Side-chain swaps in a minibinder against a bacterial PIN domain protein

A lone methionine sits among leucines and alanines at a site otherwise crowded with arginines. This mostly helical site belongs to the target, a bacterial PIN domain-containing protein, and the sequence used here may cover just one domain of it.

Target sequence: MAFVVLFDANVLYPNVLRDLLLRIAQSGFVQAKWTDEILDEVFRNLRKNRPDLDPLKLDRTRSLMNAAVRDCLVTGYEPLVPTLELPDLDDRHVLAAAIKAQARVIVTENLRDFPERILGRWNVEAQSADDFVLDRIELSERVVVGAVRRIVDARRARPTSVAEVLGALERCGLRKSVAALRRCDEAGQE

Starting minibinder, 66 residues: GIDIKEYKELVNILETSNDIDEIRSAHRRAILMYMEAFFDDYSTDEEIRMSKEIYEKLKAKAKRLQ

Predicted structure:
Amino acid sequence: MAFVVLFDANVLYPNVLRDLLLRIAQSGFVQAKWTDEILDEVFRNLRKNRPDLDPLKLDRTRSLMNAAVRDCLVTGYEPLVPTLELPDLDDRHVLAAAIKAQARVIVTENLRDFPERILGRWNVEAQSADDFVLDRIELSERVVVGAVRRIVDARRARPTSVAEVLGALERCGLRKSVAALRRCDEAGQE
Amino acid sequence: GIDIKEYKELVNILETSNDIDEIRSAHRRAILMYMEAFFDDYSTDEEIRMSKEIYEKLKAKAKRLQ
């Protein structure tokens, strides 16, 4: 039985966190979902904040995300949007997409914008990226450690070590997950 | 760059499998490998070519088995 999760734009924006989440999604432990509207926000912010990045590479990366994860794209949620109330009306599309996809979790850094009282009516929970990844580690250390190792193994330049990848994730806010992964790394290898 | 161990595994799946589900999964793995190689400024031209080639071959095989 698939565990459906919807990724908000703010957890897909940082490069190393996005790579980790995509590898977790390909492992089969979760069914990852997002929308074109969510990806619009990610890549608009990357263009704005990282003008050094080649726009053609960004366009290609967006296309490849949709191809790399099976059944990831949620459509047809827009009629739900005006029926929903959230503290920020601009977040309603995220909840609408989660409802349409029958997601159990919205992974987001904006937890205050997704109060449990409101989400609970649709059996949806909001989690930070740190809590989401920590839960994955607790269910299967091997999958998440393997994903981190594969990120390292794909790189020719920094970050080229587990320690450097974990540092980047910590800077993204994955404090508890990185602490757990550091303990795993000390027991296995560095 | 590219994960050489992953690349070799994907080549092996391409060459030995006729299971549509296994080939479709390998195709998606190859897409991720190509995406990360393409985005990484330090990838060599050979790494980008290798990753693109394997994902295109797996895509074509998935279509044939469909």
């Amino acid at each position: 039985m698939a565990f459906v999760v919807l990724f908000d734009a703010n957890v897909l924006y940082p490069n190393v966190l996005r790579d980790l989440l995509l590898r977790i999604a390909q492992s089969g432990f979760v069914q990852a979902k997002w929308t074109d509207e969510i990806l619009d926000e990610v890549f608009r912010n990357l263009r704005k904040n990282r003008p050094d990045l080649d726009p053609l590479k960004l366009d290609r990366t967006r296309s490849l995300m949709n191809a790399a994860v099976r059944d990831c794209l949620v459509t047809g949620y827009e009629p739900l949007v005006p029926t929903l109330e959230l503290p920020d009306l601009d977040d309603r599309h995220v909840l609408a997409a989660a409802i349409k996809a029958q997601a159990r979790v919205i992974v987001t850094e904006n937890l205050r914008d997704f109060p449990e009282r409101i989400l609970g009516r649709w059996n949806v929970e909001a989690q930070s990226a740190d809590d989401f990844v920590l839960d994955r580690i607790e269910l299967s250390e091997r999958v998440v450690v393997g994903a981190v190792r594969r990120i390292v193994d794909a790189r020719r330049a920094r970050p080229t070590s587990v320690a450097e990848v974990l540092g980047a994730l910590e800077r993204c806010g994955l404090r508890k997950s990185v602490a757990a992964l550091r303990r795993c790394d000390e027991a296995g290898q560095e | 760059g590219i994960d050489i161990k992953e690349y070799k595994e994907l080549v092996n799946i391409l060459e030995t499998s006729n299971d549509i589900d296994e080939i479709r999964s390998a195709h998606r793995r190859a897409i991720l490998m190509y995406m990360e190689a393409f985005f990484d400024d330090y990838s060599t031209d050979e790494e980008i070519r290798m990753s693109k080639e394997i994902y295109e071959k797996l895509k074509a095989k998935a279509k044939r088995l469909q």

Every structure here is predicted, and every change in binding is computed from those structures, not measured. Each mutant carries one swap in the binder and is compared with the parent sequence, meaning the best design up to that point.

Mutant 1. Glu9Phe replaces an acid with an aromatic ring in the binder's first helix. The starting design cannot be placed reliably on the target, so what Glu9 touches is unknown. The variant is predicted to be about as good a binder as the parent sequence. Phe9 finds no consistent partner on the target, which suggests that the added hydrophobic surface goes unused. The swap is not kept.

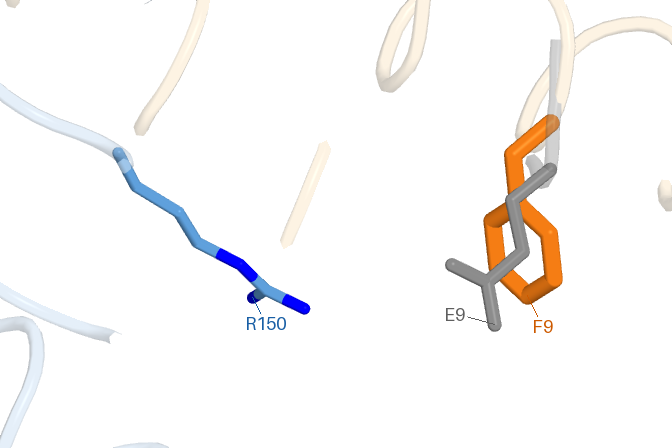
Glu9Phe, with the old side chain in gray, the new one in orange and target Arg150 in blue. Only one of the repeated predictions is pictured each time, with dashes for its possible hydrogen bonds; the description keeps to bonds found in a majority of the models.

Mutant 2. Arg29Pro changes a residue in the second helix whose contacts are likewise undefined. If this swap is engineered into the binder, the target is expected to find it a looser partner. The mutant has no dependable pose either. Proline lacks the backbone amide hydrogen that a helix uses for hydrogen bonding, so it may distort the fold, though losing the arginine could also matter. Arg29 stays.

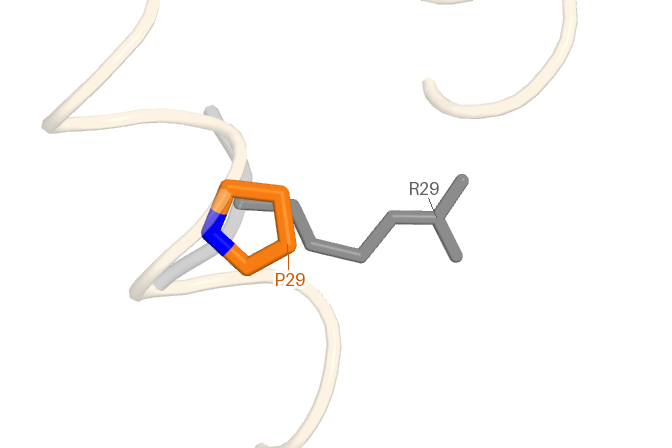
Arg29Pro, with the old binder laid onto the new pose and no target residue near enough to draw.

Mutant 3. Ile31Lys puts a long, positively charged side chain in place of a branched hydrophobic one in the second helix, again with no known partners. Its predicted effect, relative to the parent sequence, is to reduce binding. No contacts can be trusted for Lys31, but an extra positive charge is plausibly unwelcome near such an arginine-rich site. The lysine is dropped.

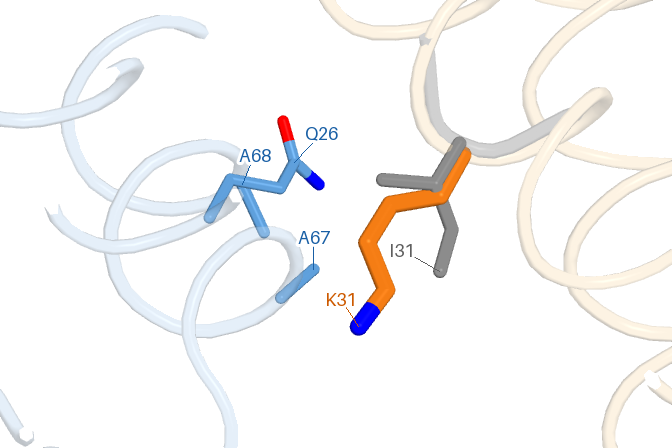
Ile31Lys near target Gln26, Ala67 and Ala68, with the old binder superposed on the new pose.

Mutant 4. Leu32Met exchanges the neighboring leucine, whose contacts are unresolved, for a more flexible, unbranched hydrophobic residue. When it is introduced into the parent sequence, computed binding to the target declines. The binder's placement remains uncertain, so contacts cannot explain why so conservative a swap has a cost. The parent sequence is unchanged.

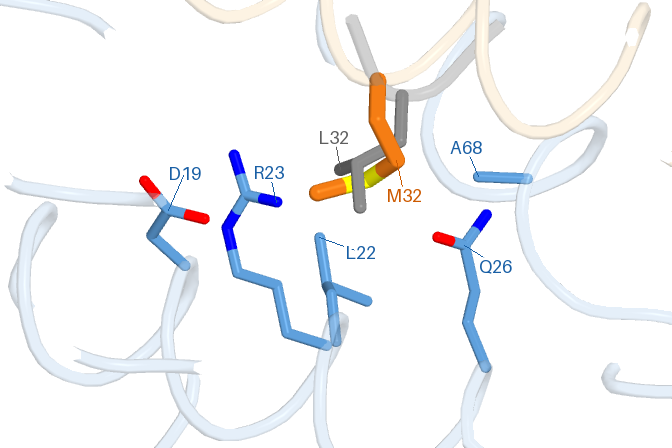
Leu32Met with target Asp19, Leu22, Arg23, Gln26 and Ala68.

Mutant 5. Tyr42Trp enlarges an aromatic residue in the loop between the second and third helices, where the tyrosine has no assignable partner. This variant is modelled as a worse binder of the target than the parent sequence. Trp42 cannot be located with confidence either, leaving it open whether the larger ring or the missing hydroxyl is responsible. Tyr42 is retained.

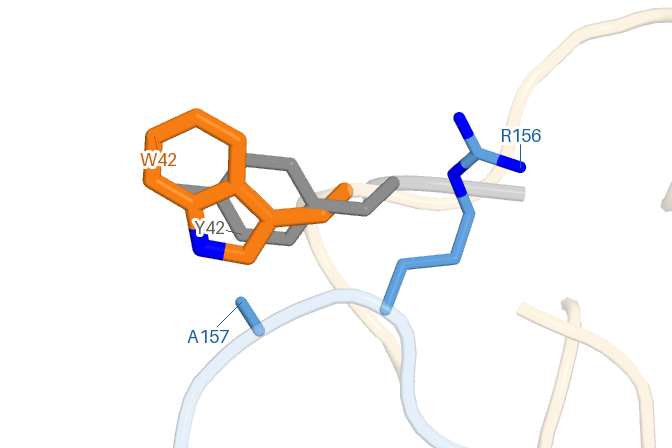
Tyr42Trp beside target Arg156 and Ala157.

Mutant 6. Met35Ser turns a long hydrophobic residue of the second helix, its contacts undetermined, into a short polar one. With this swap built in, the target is predicted to hold the binder more loosely. No reliable complex emerges. Serine offers much less nonpolar surface to bury, which is a possible reason for the loss. Met35 stays.

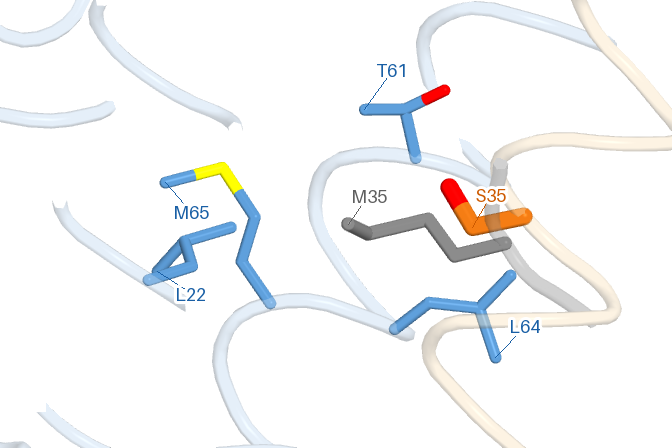
Met35Ser with target Leu22, Thr61, Leu64 and Met65.

Mutant 7. Gly1Tyr adds a large ring at the binder's N-terminus, where the glycine has no established contact. What this does to modelled binding, compared with the parent sequence, is weaken it. The pose is still doubtful and offers no structural explanation. The binder keeps its glycine.

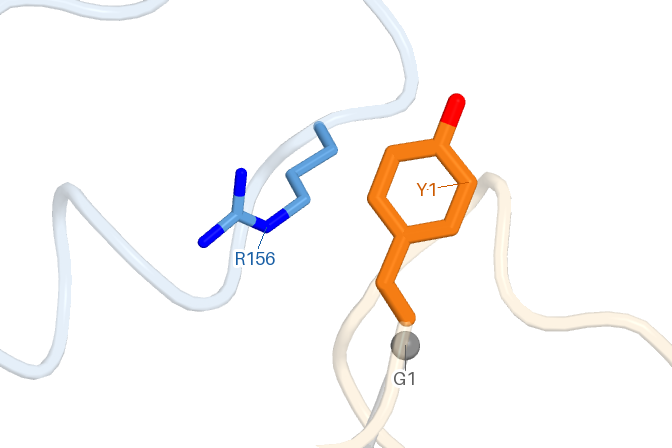
Gly1Tyr and target Arg156, with the old binder overlaid on the new pose.

Mutant 8. Leu32His returns to the second-helix leucine, still without defined partners, and substitutes a polar ring. When the histidine enters the parent sequence, predicted binding falls. Its contacts are uncertain too. Since nonpolar methionine also loses ground here, polarity alone is unlikely to be the whole reason, and leucine's shape may matter. The swap is set aside.

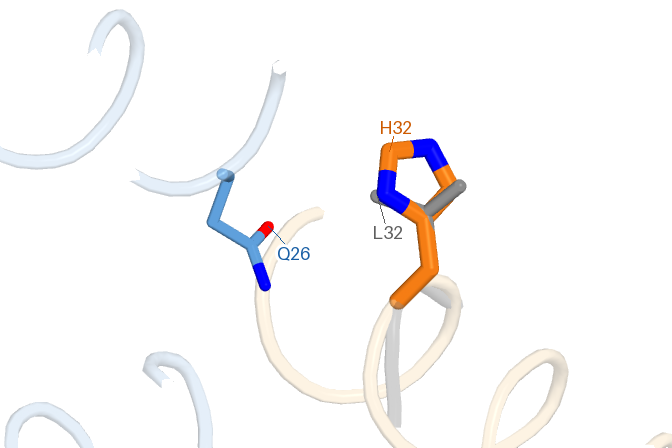
Leu32His and target Gln26, with the old binder laid onto the new pose.

Mutant 9. His27Glu places an acid in the second helix, replacing a histidine whose relation to the target is unknown. The variant is computed to bind about as well as the parent sequence. Glu27 makes no persistent contact with the target, so its negative charge probably has little chance to pair with the site's basic residues. His27 remains.

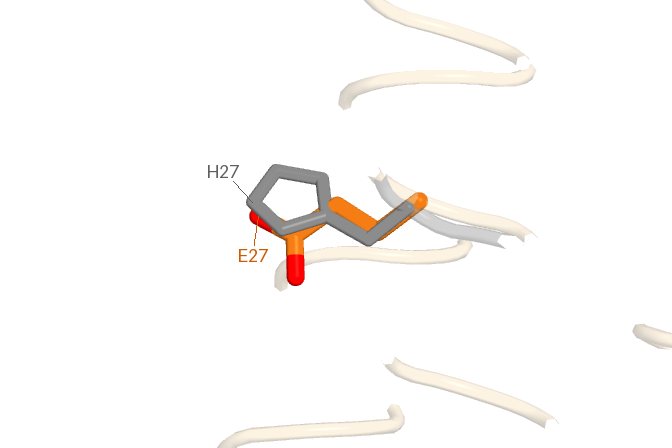
His27Glu, with no target residue close enough to be shown.

Mutant 10. Glu47Leu trades an acid in the third helix, with no contacts that can be assigned, for a hydrophobic residue. If the binder carries this swap, the target is expected to find it a weaker partner. The complex stays poorly defined. Removing a negative charge might lessen attraction to a basic site, but no contact supports that guess. Glu47 is kept.

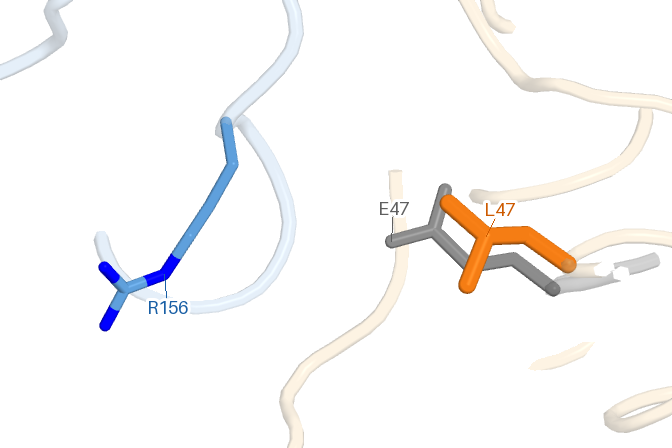
Glu47Leu with target Arg156.

Mutant 11. Arg29Leu gives the second helix a nonpolar residue in place of the arginine, whose partners remain unknown. The predicted effect is to lower binding relative to the parent sequence. Again there is no trustworthy pose. Leucine suits a helix well, so the losses with both leucine and proline suggest that the arginine itself contributes something, perhaps within the binder. The parent sequence stands.

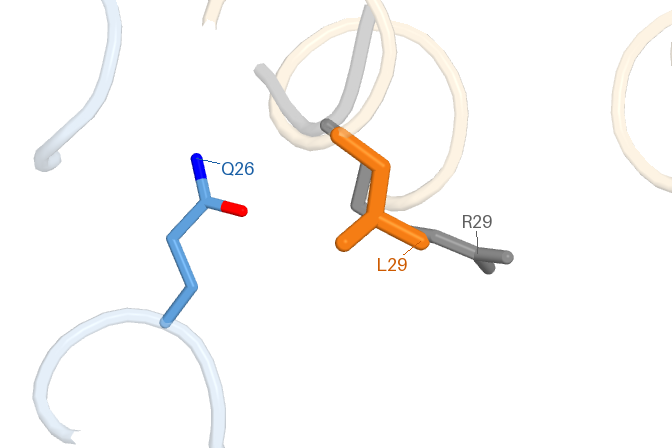
Arg29Leu with target Gln26.

Mutant 12. Leu32Phe puts a bulky aromatic ring where the second-helix leucine sits, its contacts still unsettled. When this swap is made in the parent sequence, modelled binding declines. Phe32 has no reliable placement on the target. With methionine, histidine and phenylalanine all ranking below leucine, the position seems to prefer a compact, branched aliphatic side chain. Leu32 stays.

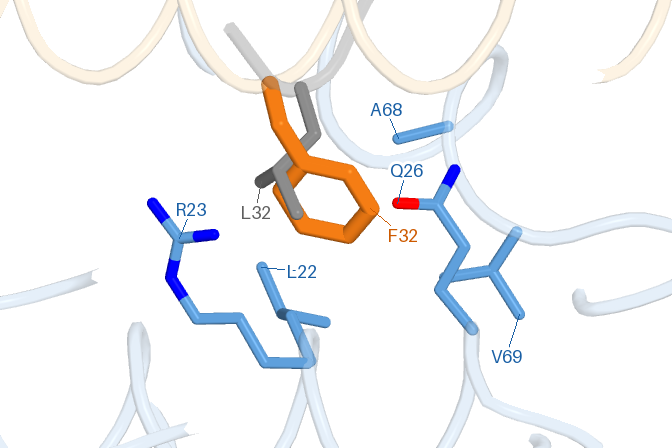
Leu32Phe among target Leu22, Arg23, Gln26, Ala68 and Val69.

Mutant 13. Phe38Asp replaces an aromatic ring late in the second helix, also without known partners, with a short acid. The variant is predicted to be a far better binder of the target than the parent sequence. The binder now takes a well-defined pose, in which Asp38 forms a salt bridge with target Arg60, rests against target Lys57 and makes a backbone hydrogen bond with that lysine. A carboxylate probably complements this basic stretch of helix as phenylalanine cannot, helping to fix the binder's orientation. Phe38Asp is carried forward into the new parent sequence.

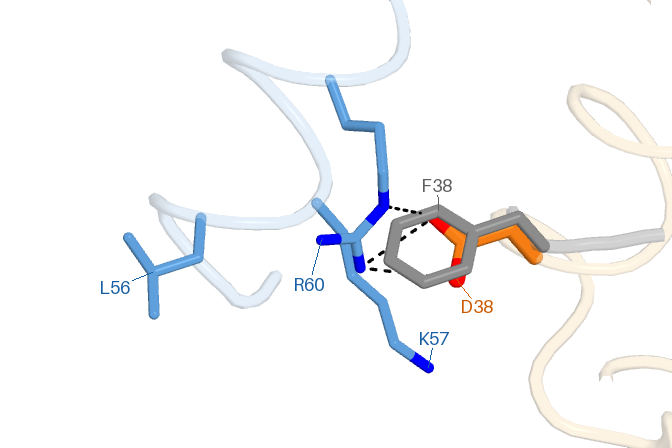
Phe38Asp with target Leu56, Lys57 and Arg60.

Mutant 14. Phe39Met alters the next residue of the second helix, whose ring lies against target Asn15 and Leu53. If methionine is engineered in here, the target is expected to find the binder an essentially unchanged partner. Met39 keeps the contact with Leu53, gives up Asn15 and reaches target Lys57 and Leu58. One set of packing contacts appears to substitute for the other. The parent sequence keeps Phe39.

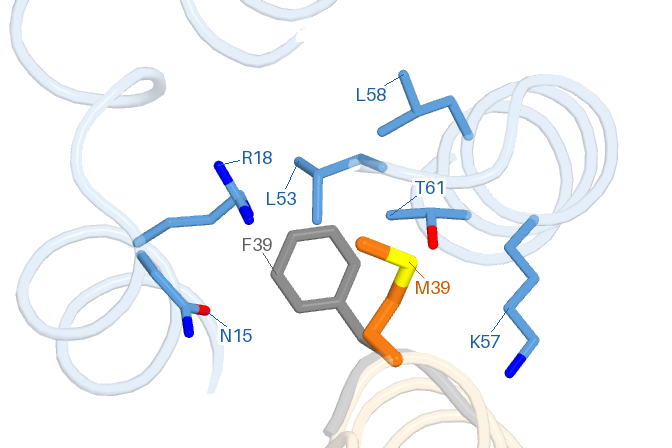
Phe39Met with target Asn15, Arg18, Leu53, Lys57, Leu58 and Thr61.

Mutant 15. Asp3Ser removes a charge from the binder's N-terminal loop. Asp3 forms a salt bridge with target Arg150 and touches target Ala154 and Asp153, the latter a like charge. What the swap does to computed binding is essentially nothing. Ser3 sits against Asp153 and hydrogen-bonds to it, while elsewhere binder Glu6 gains a salt bridge with target Arg23. These gains and the relief of repulsion may roughly offset the lost pairing with Arg150. Asp3 is retained.

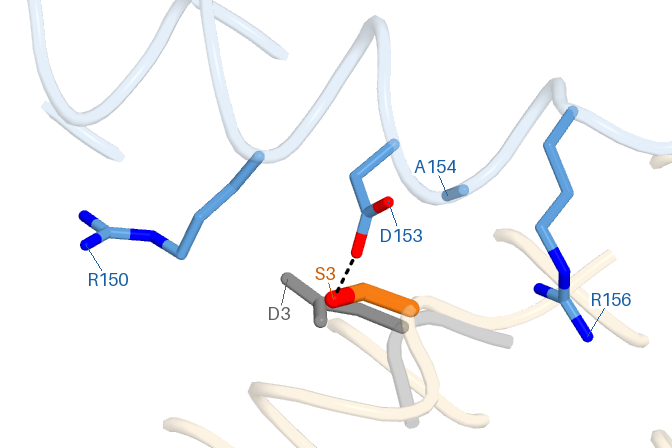
Asp3Ser with target Arg150, Asp153, Ala154 and Arg156.

Mutant 16. Ile31Ala trims to a methyl group a second-helix side chain that touches target Leu64, Ala67 and Ala68. When it is introduced into the parent sequence, predicted binding to the target improves. Ala31 still meets both alanines but no longer reaches Leu64. Elsewhere, binder Tyr55 now contacts Leu64 and binder Arg28 contacts target Val69, while binder Glu9 loses a salt bridge with target Arg150 and binder Tyr34 loses a hydrogen bond to target Arg60. The smaller residue may let the helices settle more snugly against the target. That would also fit the loss with the long lysine, although that swap was made in the starting design. Ile31Ala is carried forward.

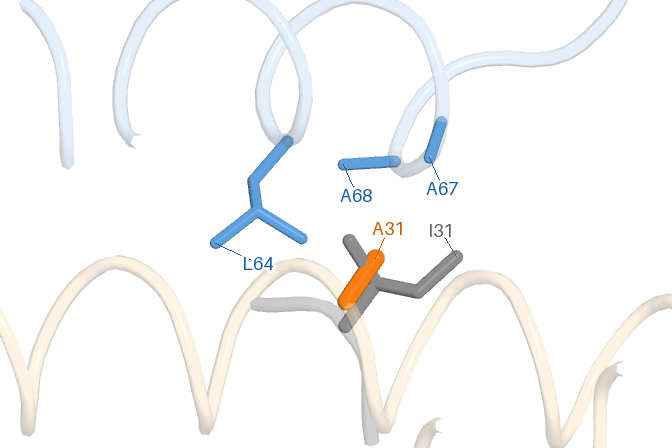
Ile31Ala with target Leu64, Ala67 and Ala68.

The best design overall combines Phe38Asp and Ile31Ala. It is predicted to bind far better than the starting design, and its interface is modelled with confidence.

Final sequence: GIDIKEYKELVNILETSNDIDEIRSAHRRAALMYMEADFDDYSTDEEIRMSKEIYEKLKAKAKRLQ

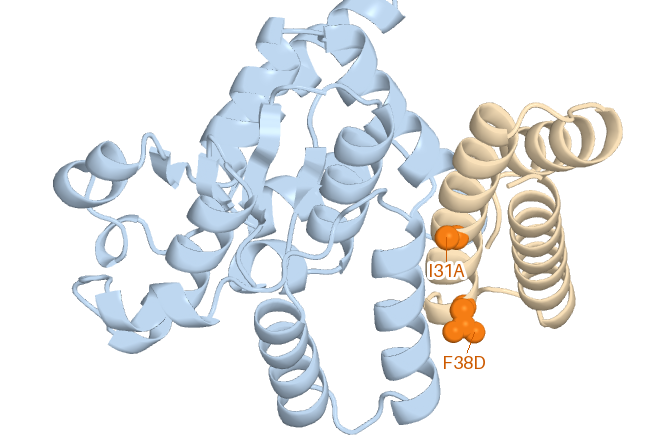
The whole final complex, with the target in pale blue, the binder in pale orange and the Ile31Ala and Phe38Asp side chains as orange spheres.

Against this target, the predictions favor a binder helix that lays a hydrophobic face on the site and brings an acid to its basic edge. Position 38 makes the largest difference, with a short carboxylate beside target Lys57 and Arg60. Placement seems to matter more than net charge, since an acid at position 27 brings no predicted gain. At position 31, opposite target Ala67 and Ala68, a small nonpolar residue is preferred.

The predictions also favor keeping the rest of that face hydrophobic. In the final complex, binder Leu32 fits against target Leu22, Arg23 and Gln26, and binder Met35 reaches the patch formed by target Leu22, Thr61, Leu64 and Met65. These contacts may explain the losses at both positions, though those swaps were made in a design with no settled pose. Position 39, by target Leu53, accepts phenylalanine or methionine. Binder Arg28, Tyr34 and Tyr55 add packing around this core, but no swap tests them.

At the rim, binder Gly1 makes a backbone-to-backbone hydrogen bond with target Ala154, binder Tyr42 lies against target Ala157 and Arg158, and position 3 takes aspartate or serine about equally well. The predictions argue against enlarging Gly1 or Tyr42, and against the tested replacements of Arg29 and Glu47, for which the contacts give no reason. In the core, they favor avoiding a long or bulky residue at 31, a ring or unbranched chain at 32, a small polar residue at 35 and an aromatic ring in place of the acid at 38.